Biochemist: The target is a probable hydrogen peroxide-inducible genes activator from Actinomycetes: MQFRQLEYFVALARERHFARAASACYVSQPALSEAIRKLEHELGVPLVLRGSNFEGLTRRGIAWSSGREGSSRTVTRWSMK

The starting binder is an antibody Fv: VH: EVQLVESGGGLVQPGGSLRLSCAASGYTFTDYLMHWVRQAPGKGLEWVGMIEPSEGFTRFNPNFKDRFTISADTSKNTAYLQMNSLRAEDTAVYYCATFPNDFNDGAYWGQGTLVTVSS VL: DIQMTQSPSSLSASVGDRVTITCKSSQSLLLLFGNGNRLAWYQQKPGKAPKLLIYWASTLASGVPSRFSGSGSGTDFTLTISSLQPEDFATYYCQQLRSHPATFGQGTKVEIK

Modelled complex:
Amino acid sequence: MQFRQLEYFVALARERHFARAASACYVSQPALSEAIRKLEHELGVPLVLRGSNFEGLTRRGIAWSSGREGSSRTVTRWSMK
Amino acid sequence: EVQLVESGGGLVQPGGSLRLSCAASGYTFTDYLMHWVRQAPGKGLEWVGMIEPSEGFTRFNPNFKDRFTISADTSKNTAYLQMNSLRAEDTAVYYCATFPNDFNDGAYWGQGTLVTVSS
Amino acid sequence: DIQMTQSPSSLSASVGDRVTITCKSSQSLLLLFGNGNRLAWYQQKPGKAPKLLIYWASTLASGVPSRFSGSGSGTDFTLTISSLQPEDFATYYCQQLRSHPATFGQGTKVEIK
Repeated sequence: MQFRQLEYFVALARERHFARAASACYVSQPALSEAIRKLEHELGVPLVLRGSNFEGLTRRGIAWSSGREGSSRTVTRWSMK
Repeated sequence: EVQLVESGGGLVQPGGSLRLSCAASGYTFTDYLMHWVRQAPGKGLEWVGMIEPSEGFTRFNPNFKDRFTISADTSKNTAYLQMNSLRAEDTAVYYCATFPNDFNDGAYWGQGTLVTVSS
Repeated sequence: DIQMTQSPSSLSASVGDRVTITCKSSQSLLLLFGNGNRLAWYQQKPGKAPKLLIYWASTLASGVPSRFSGSGSGTDFTLTISSLQPEDFATYYCQQLRSHPATFGQGTKVEIK
């Protein structure tokens, strides 16, 4: 479950545009945005700089996007915490 | 009750154009991507493209390169497929549809509209 | 593009039979983080639109009878009908939503013997 939200976050970090990321994942923009908000709530930290549009990633968002765009072993280490 | 109703199909000559409509009701139009899928007689399903209705962002199957466009009018809960430079191989039933996502199994399909391209 | 290949292309079966249909993708449908496959199964009767049966490889859609089940991961997927009913004679399609463009298998026609 939570890894689907990470997939959406990685797509947003890559596309740097909410609607483009949503279409890449075959979801609507509101659904993608809500999934990312839920992910931030579960992690207790913001990942995305918010305005009416995509304004970039937070420092924590950059760290997560780099680890999630690397090898599959990064996912394993995150899940162990 | 969710309904998707396609319209605008018919007989058209090769090289012609046709605009299909997909009227949606019974759900929040912007909660789903709207897809167009076609099925040639006796053949399988082929994805044509999609629109994200809130901002109008579209994606297409490369097989339809520059011949088709997709638009939406959120005030009418309606998506459109504009088909240009039609060929005999474009003869198919055209469906509009939503696909399932993480948050629901909302896979709604219209009954389709037949497009026949023949000389 | 991810190509989807179904087997068999058609089959004949009797009411009460266990039926299995396979779908193989040319690339993995598994998410980047290894938890979930973006594969759906549809049923289509002549002259009708497709109807969703299974999504996320194994999740049964609302209102679909429990005799339908989906399994598999990565590139190899199976739709199973545990006891075929008269209303199950139809064509079945798999669909991947892992990457653009979305693609369908060529279909498997299930006919009455």

How does it sit?

Structural biologist: Every structure here comes from a model, and every effect on binding is predicted from those structures, not measured. H: and L: mark the heavy and light chains, each numbered sequentially; target residues have no prefix.

The target's loop residue Y26 lies among H:L33, H:H35, L:L97, L:H100 and L:A102. CDR-H2 covers the helix carrying A19, R20 and S23. On the N-terminal helix, CDR-L1 lies against F3 and E7, L:R98 forms a salt bridge with E7, and H:D102 reaches R4 and Y8.

Biochemist: The first step is L:L31W, in CDR-L1, where the leucine rests against R4 and E7. How would you describe its impact on binding?

Structural biologist: Positive, the prediction says, so this becomes the parent sequence. The tryptophan keeps E7 but leaves R4. Elsewhere, H:F103 gains Y8 and V27, and H:E55 reaches Q29, while L:W56 loses R4 and L:R38 loses its hydrogen bonds to the C25 and Y26 backbone. The benefit may come from the whole interface resettling.

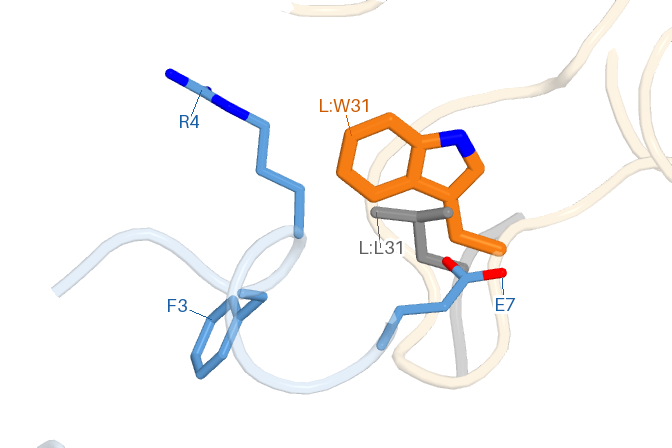
L:L31W beside F3, R4 and E7, with the old side chain gray, the new one orange and target residues blue. The close-ups each come from a single predicted structure, whose polar contacts are dashed; the discussion ignores those that don't recur across predictions.

Biochemist: In CDR-H3, H:D102 touches R4 and hydrogen-bonds to Y8. How would you characterise the impact of H:D102E on the bound state?

Structural biologist: It is predicted to be strongly destabilised, and no reliable pose emerges. The charge is unchanged, so I suspect the extra methylene carries the carboxylate out of position for Y8.

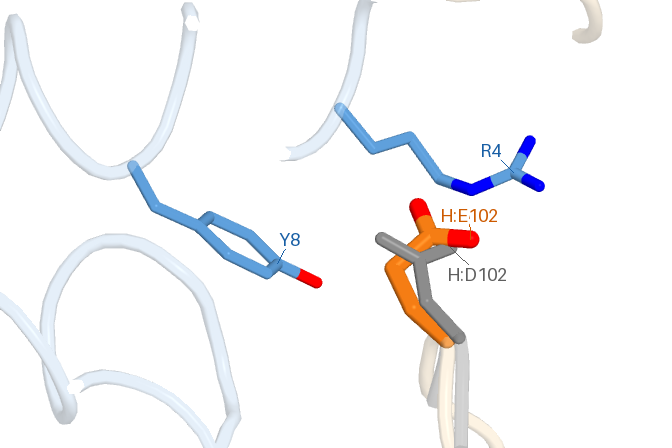
H:D102E with target residues R4 and Y8.

Biochemist: In CDR-H1, H:T30 grazes S28 and P30, H:Y32 grazes S28, H:L33 lies against Y26 and V27, and H:H35 meets Y26. Does H:T30I/H:Y32F/H:L33M/H:H35M outperform the parent sequence?

Structural biologist: No, it is predicted to underperform by a wide margin, and its placement is uncertain. Replacing two neighbours of Y26 with flexible methionines may loosen that pocket, but I cannot single out one substitution.

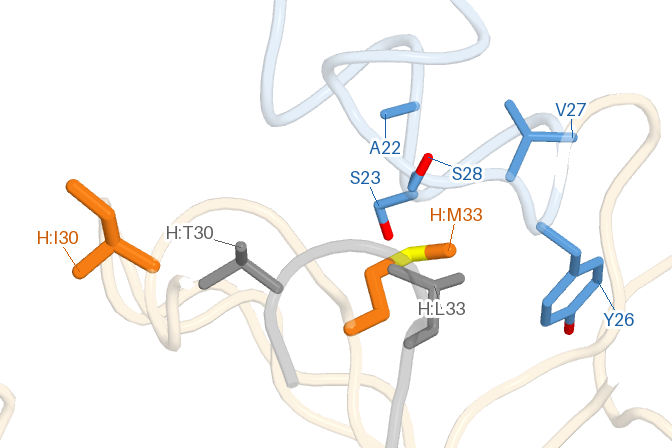
H:L33M and H:T30I with target residues S23, Y26, V27 and S28.

Biochemist: Next is H:L33I/H:N101W/L:W31Y/L:P101M. H:L33 contacts Y26 and V27, H:N101 contacts V27, L:W31 rests on E7, and L:P101 just brushes Y26. Would you keep it or drop it?

Structural biologist: Drop it; predicted binding suffers badly. There is no dependable pose to inspect. Three substitutions border Y26 and V27, so crowding of that loop is plausible, though their effects cannot be separated.

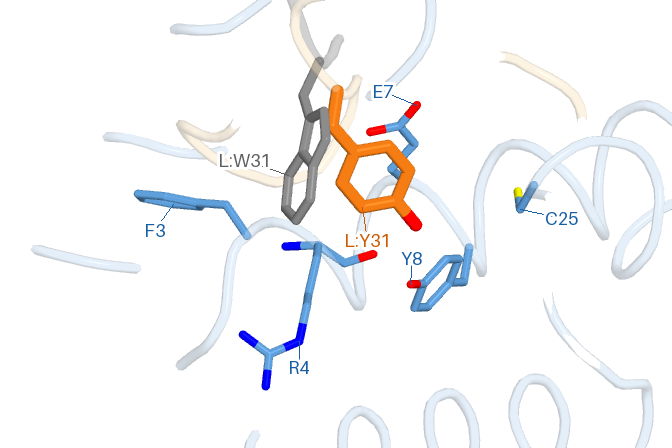
L:W31Y laid onto the earlier design's pose, near F3, R4, E7, Y8 and C25.

Biochemist: H:S54 skims Q29, H:D102 holds R4 and Y8, and the backbones of L:S99 and L:A102 hydrogen-bond to Y26. What impact does H:S54N/H:D102A/L:S99Y/L:A102T have on binding?

Structural biologist: Very negative, most likely; the model cannot place this variant with confidence. Alanine cannot make the aspartate's hydrogen bond to Y8, and larger CDR-L3 side chains might disturb Y26. Either could contribute.

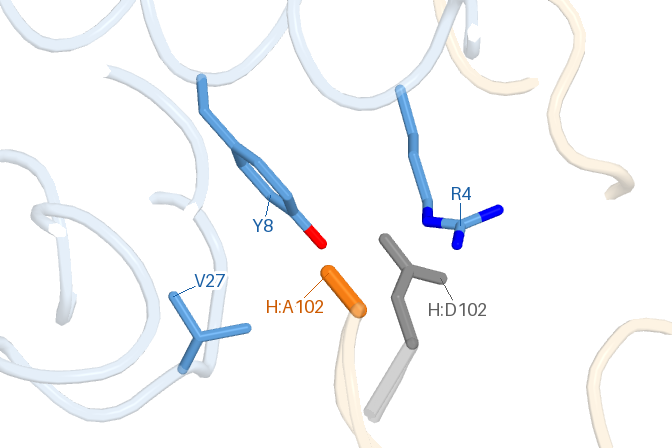
H:D102A superimposed on the earlier design's pose, with R4, Y8 and V27.

Biochemist: L:F33, in CDR-L1, nestles against F3, L6, E7 and V75. What does L:F33E do to the bound state?

Structural biologist: The modelled complex is greatly destabilised, with no trustworthy arrangement. That patch is mostly hydrophobic and its charged member, E7, is acidic. A glutamate probably gives up the ring's packing and adds repulsion.

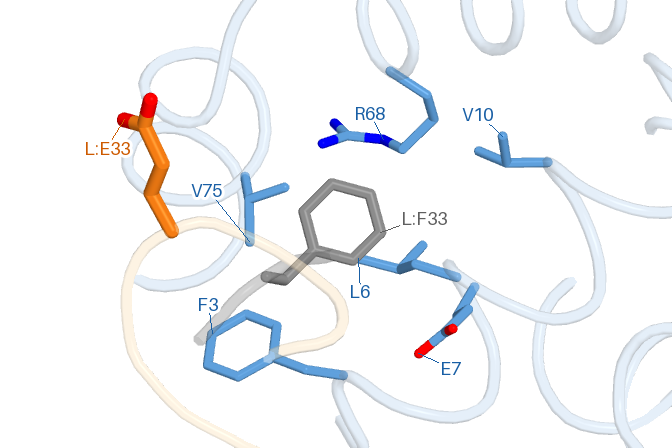
L:F33E laid onto the earlier design's pose, among F3, L6, E7, V10, R68 and V75.

Biochemist: Now H:L33I alone, at the leucine lying against Y26 and V27. Is it correct to say that it outperforms the parent sequence?

Structural biologist: No, its computed binding is far worse, and the pose is unresolved. Isoleucine is equally hydrophobic but branches closer to the backbone, so shape seems to matter here. This substitution could have sufficed to sink the earlier combination containing it, though that doesn't clear its companions.

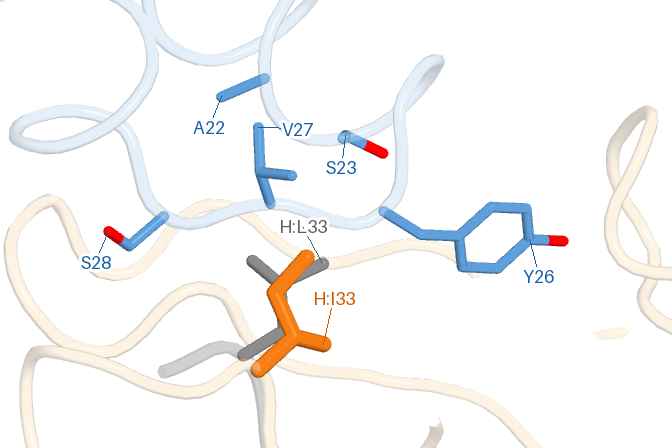
H:L33I beside target residues A22, S23, Y26, V27 and S28.

Biochemist: H:E55, in CDR-H2, touches A19 and hydrogen-bonds to Q29. Would you keep H:E55Y or drop it?

Structural biologist: Drop it; binding is expected to suffer. No clear pose comes out, but a bulky ring may be a poor replacement for a carboxylate next to the Q29 amide.

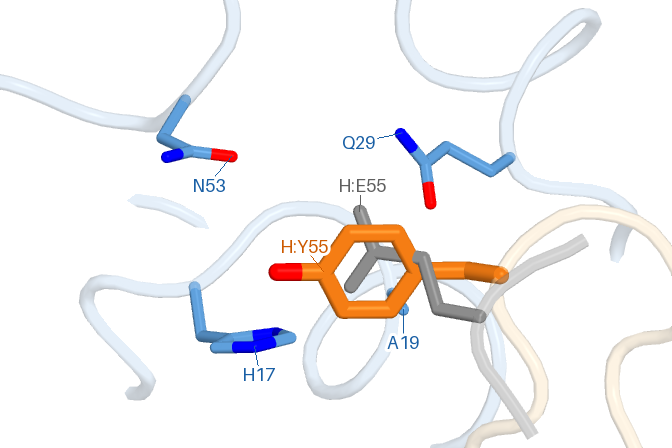
H:E55Y with target residues H17, A19, Q29 and N53.

Biochemist: H:Y32 makes only glancing contact with S28. How would you describe the impact of H:Y32R?

Structural biologist: Positive, by the prediction, and it joins L:L31W in the parent sequence. The arginine also only grazes S28, and the hydrogen bond from H:E55 to Q29 disappears. The contacts don't explain the gain.

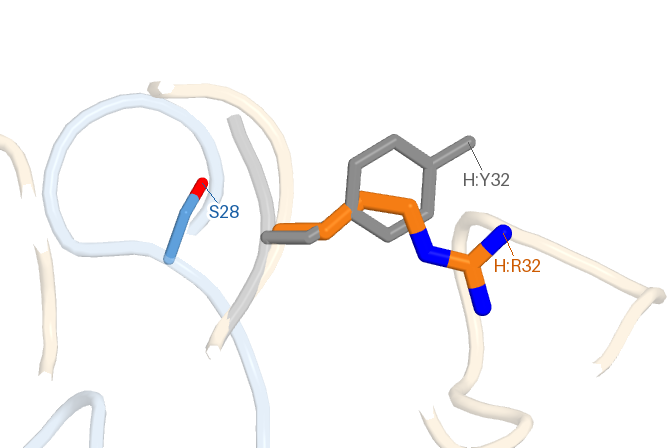
H:Y32R near target residue S28.

Biochemist: And H:R32H, replacing that arginine at the edge of S28? How does the bound state respond?

Structural biologist: It is severely destabilised in the model, which finds no convincing pose. Such sensitivity with so little target contact might reflect a role in shaping CDR-H1, but that is conjecture.

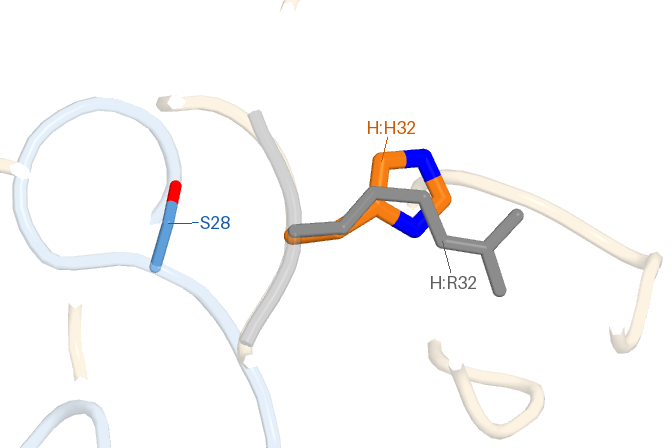
H:R32H near target residue S28.

Biochemist: Consider H:E52D/H:F57Y/L:W31A/L:A102P. H:E52 hydrogen-bonds to the Q29 backbone, and H:F57 covers A19, R20 and S23. L:W31 now touches E7 and C25, while L:A102 meets Y26 and bonds to it through its backbone. Does this variant outperform the parent sequence?

Structural biologist: Yes, it is predicted to do far better, and all four substitutions are carried forward. H:D52 keeps the Q29 bond and adds S28, while H:Y57 extends to H17. L:A31 scarcely reaches E7. L:P102 stays against Y26 without the hydrogen bond, as fits a residue with no backbone NH.

Elsewhere, H:N101 gains Y26, L:N35 regains F3, and L:R98 recovers its salt bridge with E7. H:E55 leaves A19, and the hydrogen bonds from H:D31 to S28 and H:R59 to R20 go. Perhaps alanine makes room around E7 and proline stiffens CDR-L3, but the credit belongs to the set.

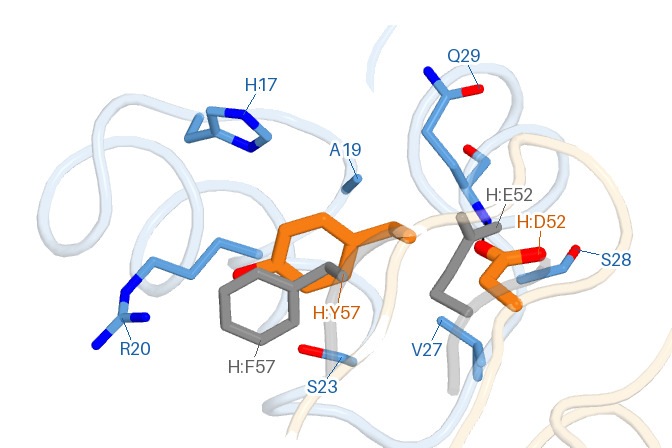
H:F57Y and H:E52D with H17, A19, R20, S23, S28 and Q29.

Biochemist: H:L33 and H:N101 both contact Y26 and V27, the asparagine also bonding to the Y26 backbone. H:Y57 covers H17, A19, R20 and S23, and H:R59 bonds to S23 close to the like-charged R20. Keep or drop H:L33F/H:Y57R/H:R59K/H:N101D?

Structural biologist: Drop it; computed binding falls sharply and the geometry is uncertain. Phenylalanine might crowd Y26, the new arginine might repel R20, and aspartate lacks asparagine's side-chain hydrogen-bond donor. This step cannot distinguish those explanations.

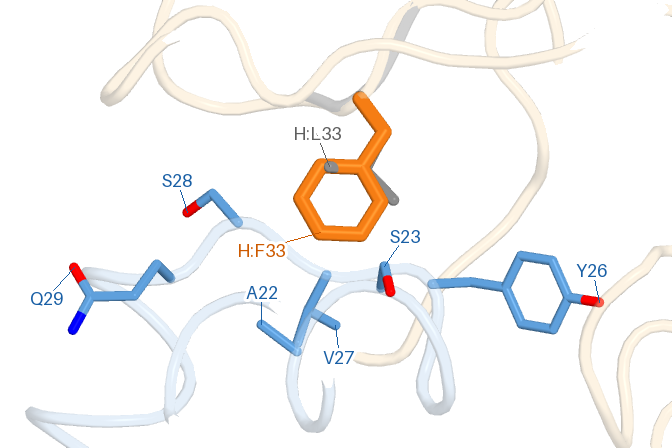
H:L33F overlaid on the earlier design's pose, with S23, Y26, V27 and S28.

Biochemist: L:L30, in CDR-L1, has no consistent contact with the target. What is the impact of L:L30A on binding?

Structural biologist: Negligible, according to the model, so the parent sequence stays. Alanine makes no lasting contact either. L:F33 gains a backbone hydrogen bond to E7 while L:N35 loses F3, which suggests a minor adjustment of the loop.

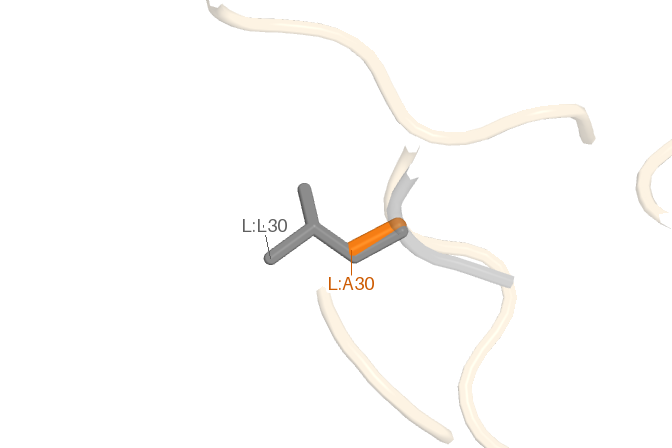
L:L30A, with no target residue close enough to draw.

Biochemist: H:D31, in CDR-H1, now only brushes S28. How would you characterise the effect of H:D31T on the bound state?

Structural biologist: It is predicted to be essentially unaltered, and the substitution is not adopted. Threonine brushes S28 too, and H:R59 recovers its bond to the R20 backbone without evident benefit. The aspartate's charge seems to matter little.

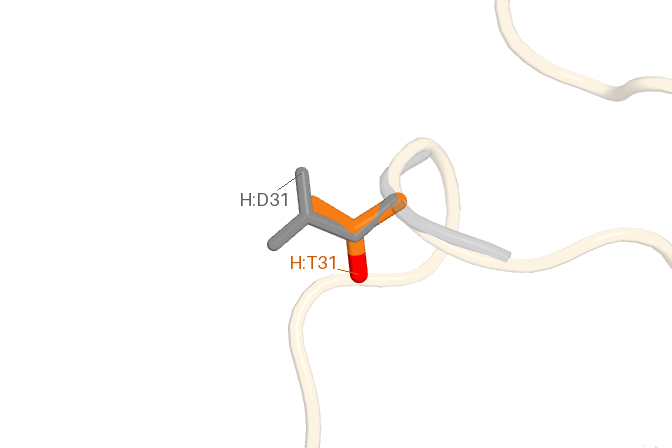
H:D31T, with no target residue within drawing distance.

Biochemist: H:D102 lies against R4 and Y8, bonding to R4 through its backbone and to Y8 through its side chain. Is it fair to say H:D102S outperforms the parent sequence?

Structural biologist: No, it is predicted to underperform. Serine keeps the R4 contacts but loses Y8. E7 also loses its contacts with L:L32 and L:R98, pairing with L:R38 instead. Serine is probably too short for Y8, and since glutamate also fares poorly, aspartate's particular reach seems important.

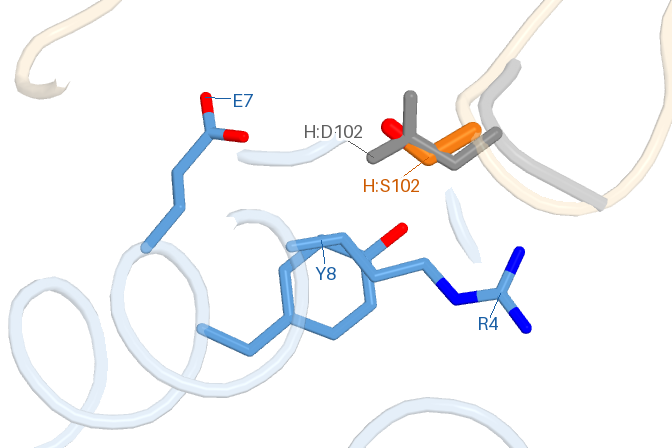
H:D102S with target residues R4, E7 and Y8.

Biochemist: L:H100, in CDR-L3, sits against A24 and Y26. Would you keep or drop L:H100K?

Structural biologist: Drop it; modelled binding suffers greatly. Lysine retains A24 but loses Y26. The heavy chain also loses the contacts of H:Y57 with H17 and H:N101's packing against Y26, along with the H:R59 bond to S23. A flat ring probably supports Y26 in a way that a flexible, charged chain cannot.

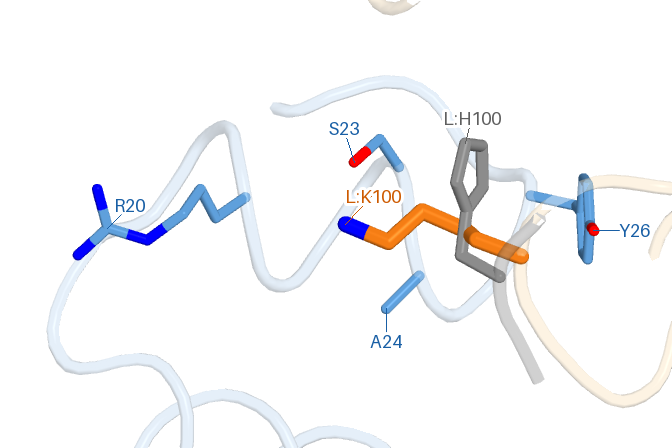
L:H100K with target residues R20, S23, A24 and Y26.

Biochemist: Which design comes out best overall?

Structural biologist: The one carrying H:Y32R/H:E52D/H:F57Y/L:L31A/L:A102P relative to the start: VH: EVQLVESGGGLVQPGGSLRLSCAASGYTFTDRLMHWVRQAPGKGLEWVGMIDPSEGYTRFNPNFKDRFTISADTSKNTAYLQMNSLRAEDTAVYYCATFPNDFNDGAYWGQGTLVTVSS VL: DIQMTQSPSSLSASVGDRVTITCKSSQSLLALFGNGNRLAWYQQKPGKAPKLLIYWASTLASGVPSRFSGSGSGTDFTLTISSLQPEDFATYYCQQLRSHPPTFGQGTKVEIK

It is predicted to bind far better than the starting design, and its interface is modelled with confidence.

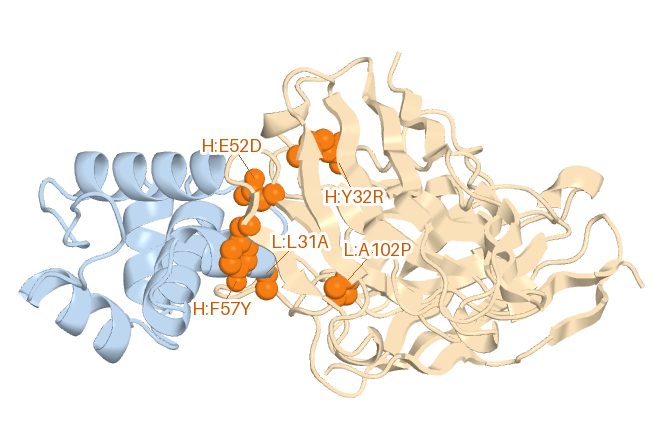
The final complex, with the target pale blue, the binder pale orange and side chains that differ from the start as orange spheres.

Biochemist: So what does this target want from a binder?

Structural biologist: The predictions favor a closely fitted pocket around Y26 and V27, with leucine at H:33 and histidine at L:100. H:H35, H:N101, L:L97 and L:P102 complete the lining, though none is tested alone. On the N-terminal helix, they favor a hydrophobic ring at L:33 against F3 and L6, with V75 alongside, and aspartate at H:102 for Y8. L:R98 supplies a positive partner for E7.

They also favor aspartate at H:52 and tyrosine at H:57, as a package with alanine at L:31 and proline at L:102, and arginine at H:32 for reasons the contacts leave open. L:30 and H:31 each tolerate the substitution tried.

They argue against an acid in the hydrophobic patch, isoleucine at H:33 or lysine at L:100 beside Y26, a longer or shorter side chain at H:102, tyrosine at H:55 and histidine at H:32. Near Y26 and Y8, even a conservative substitution can carry a large predicted cost.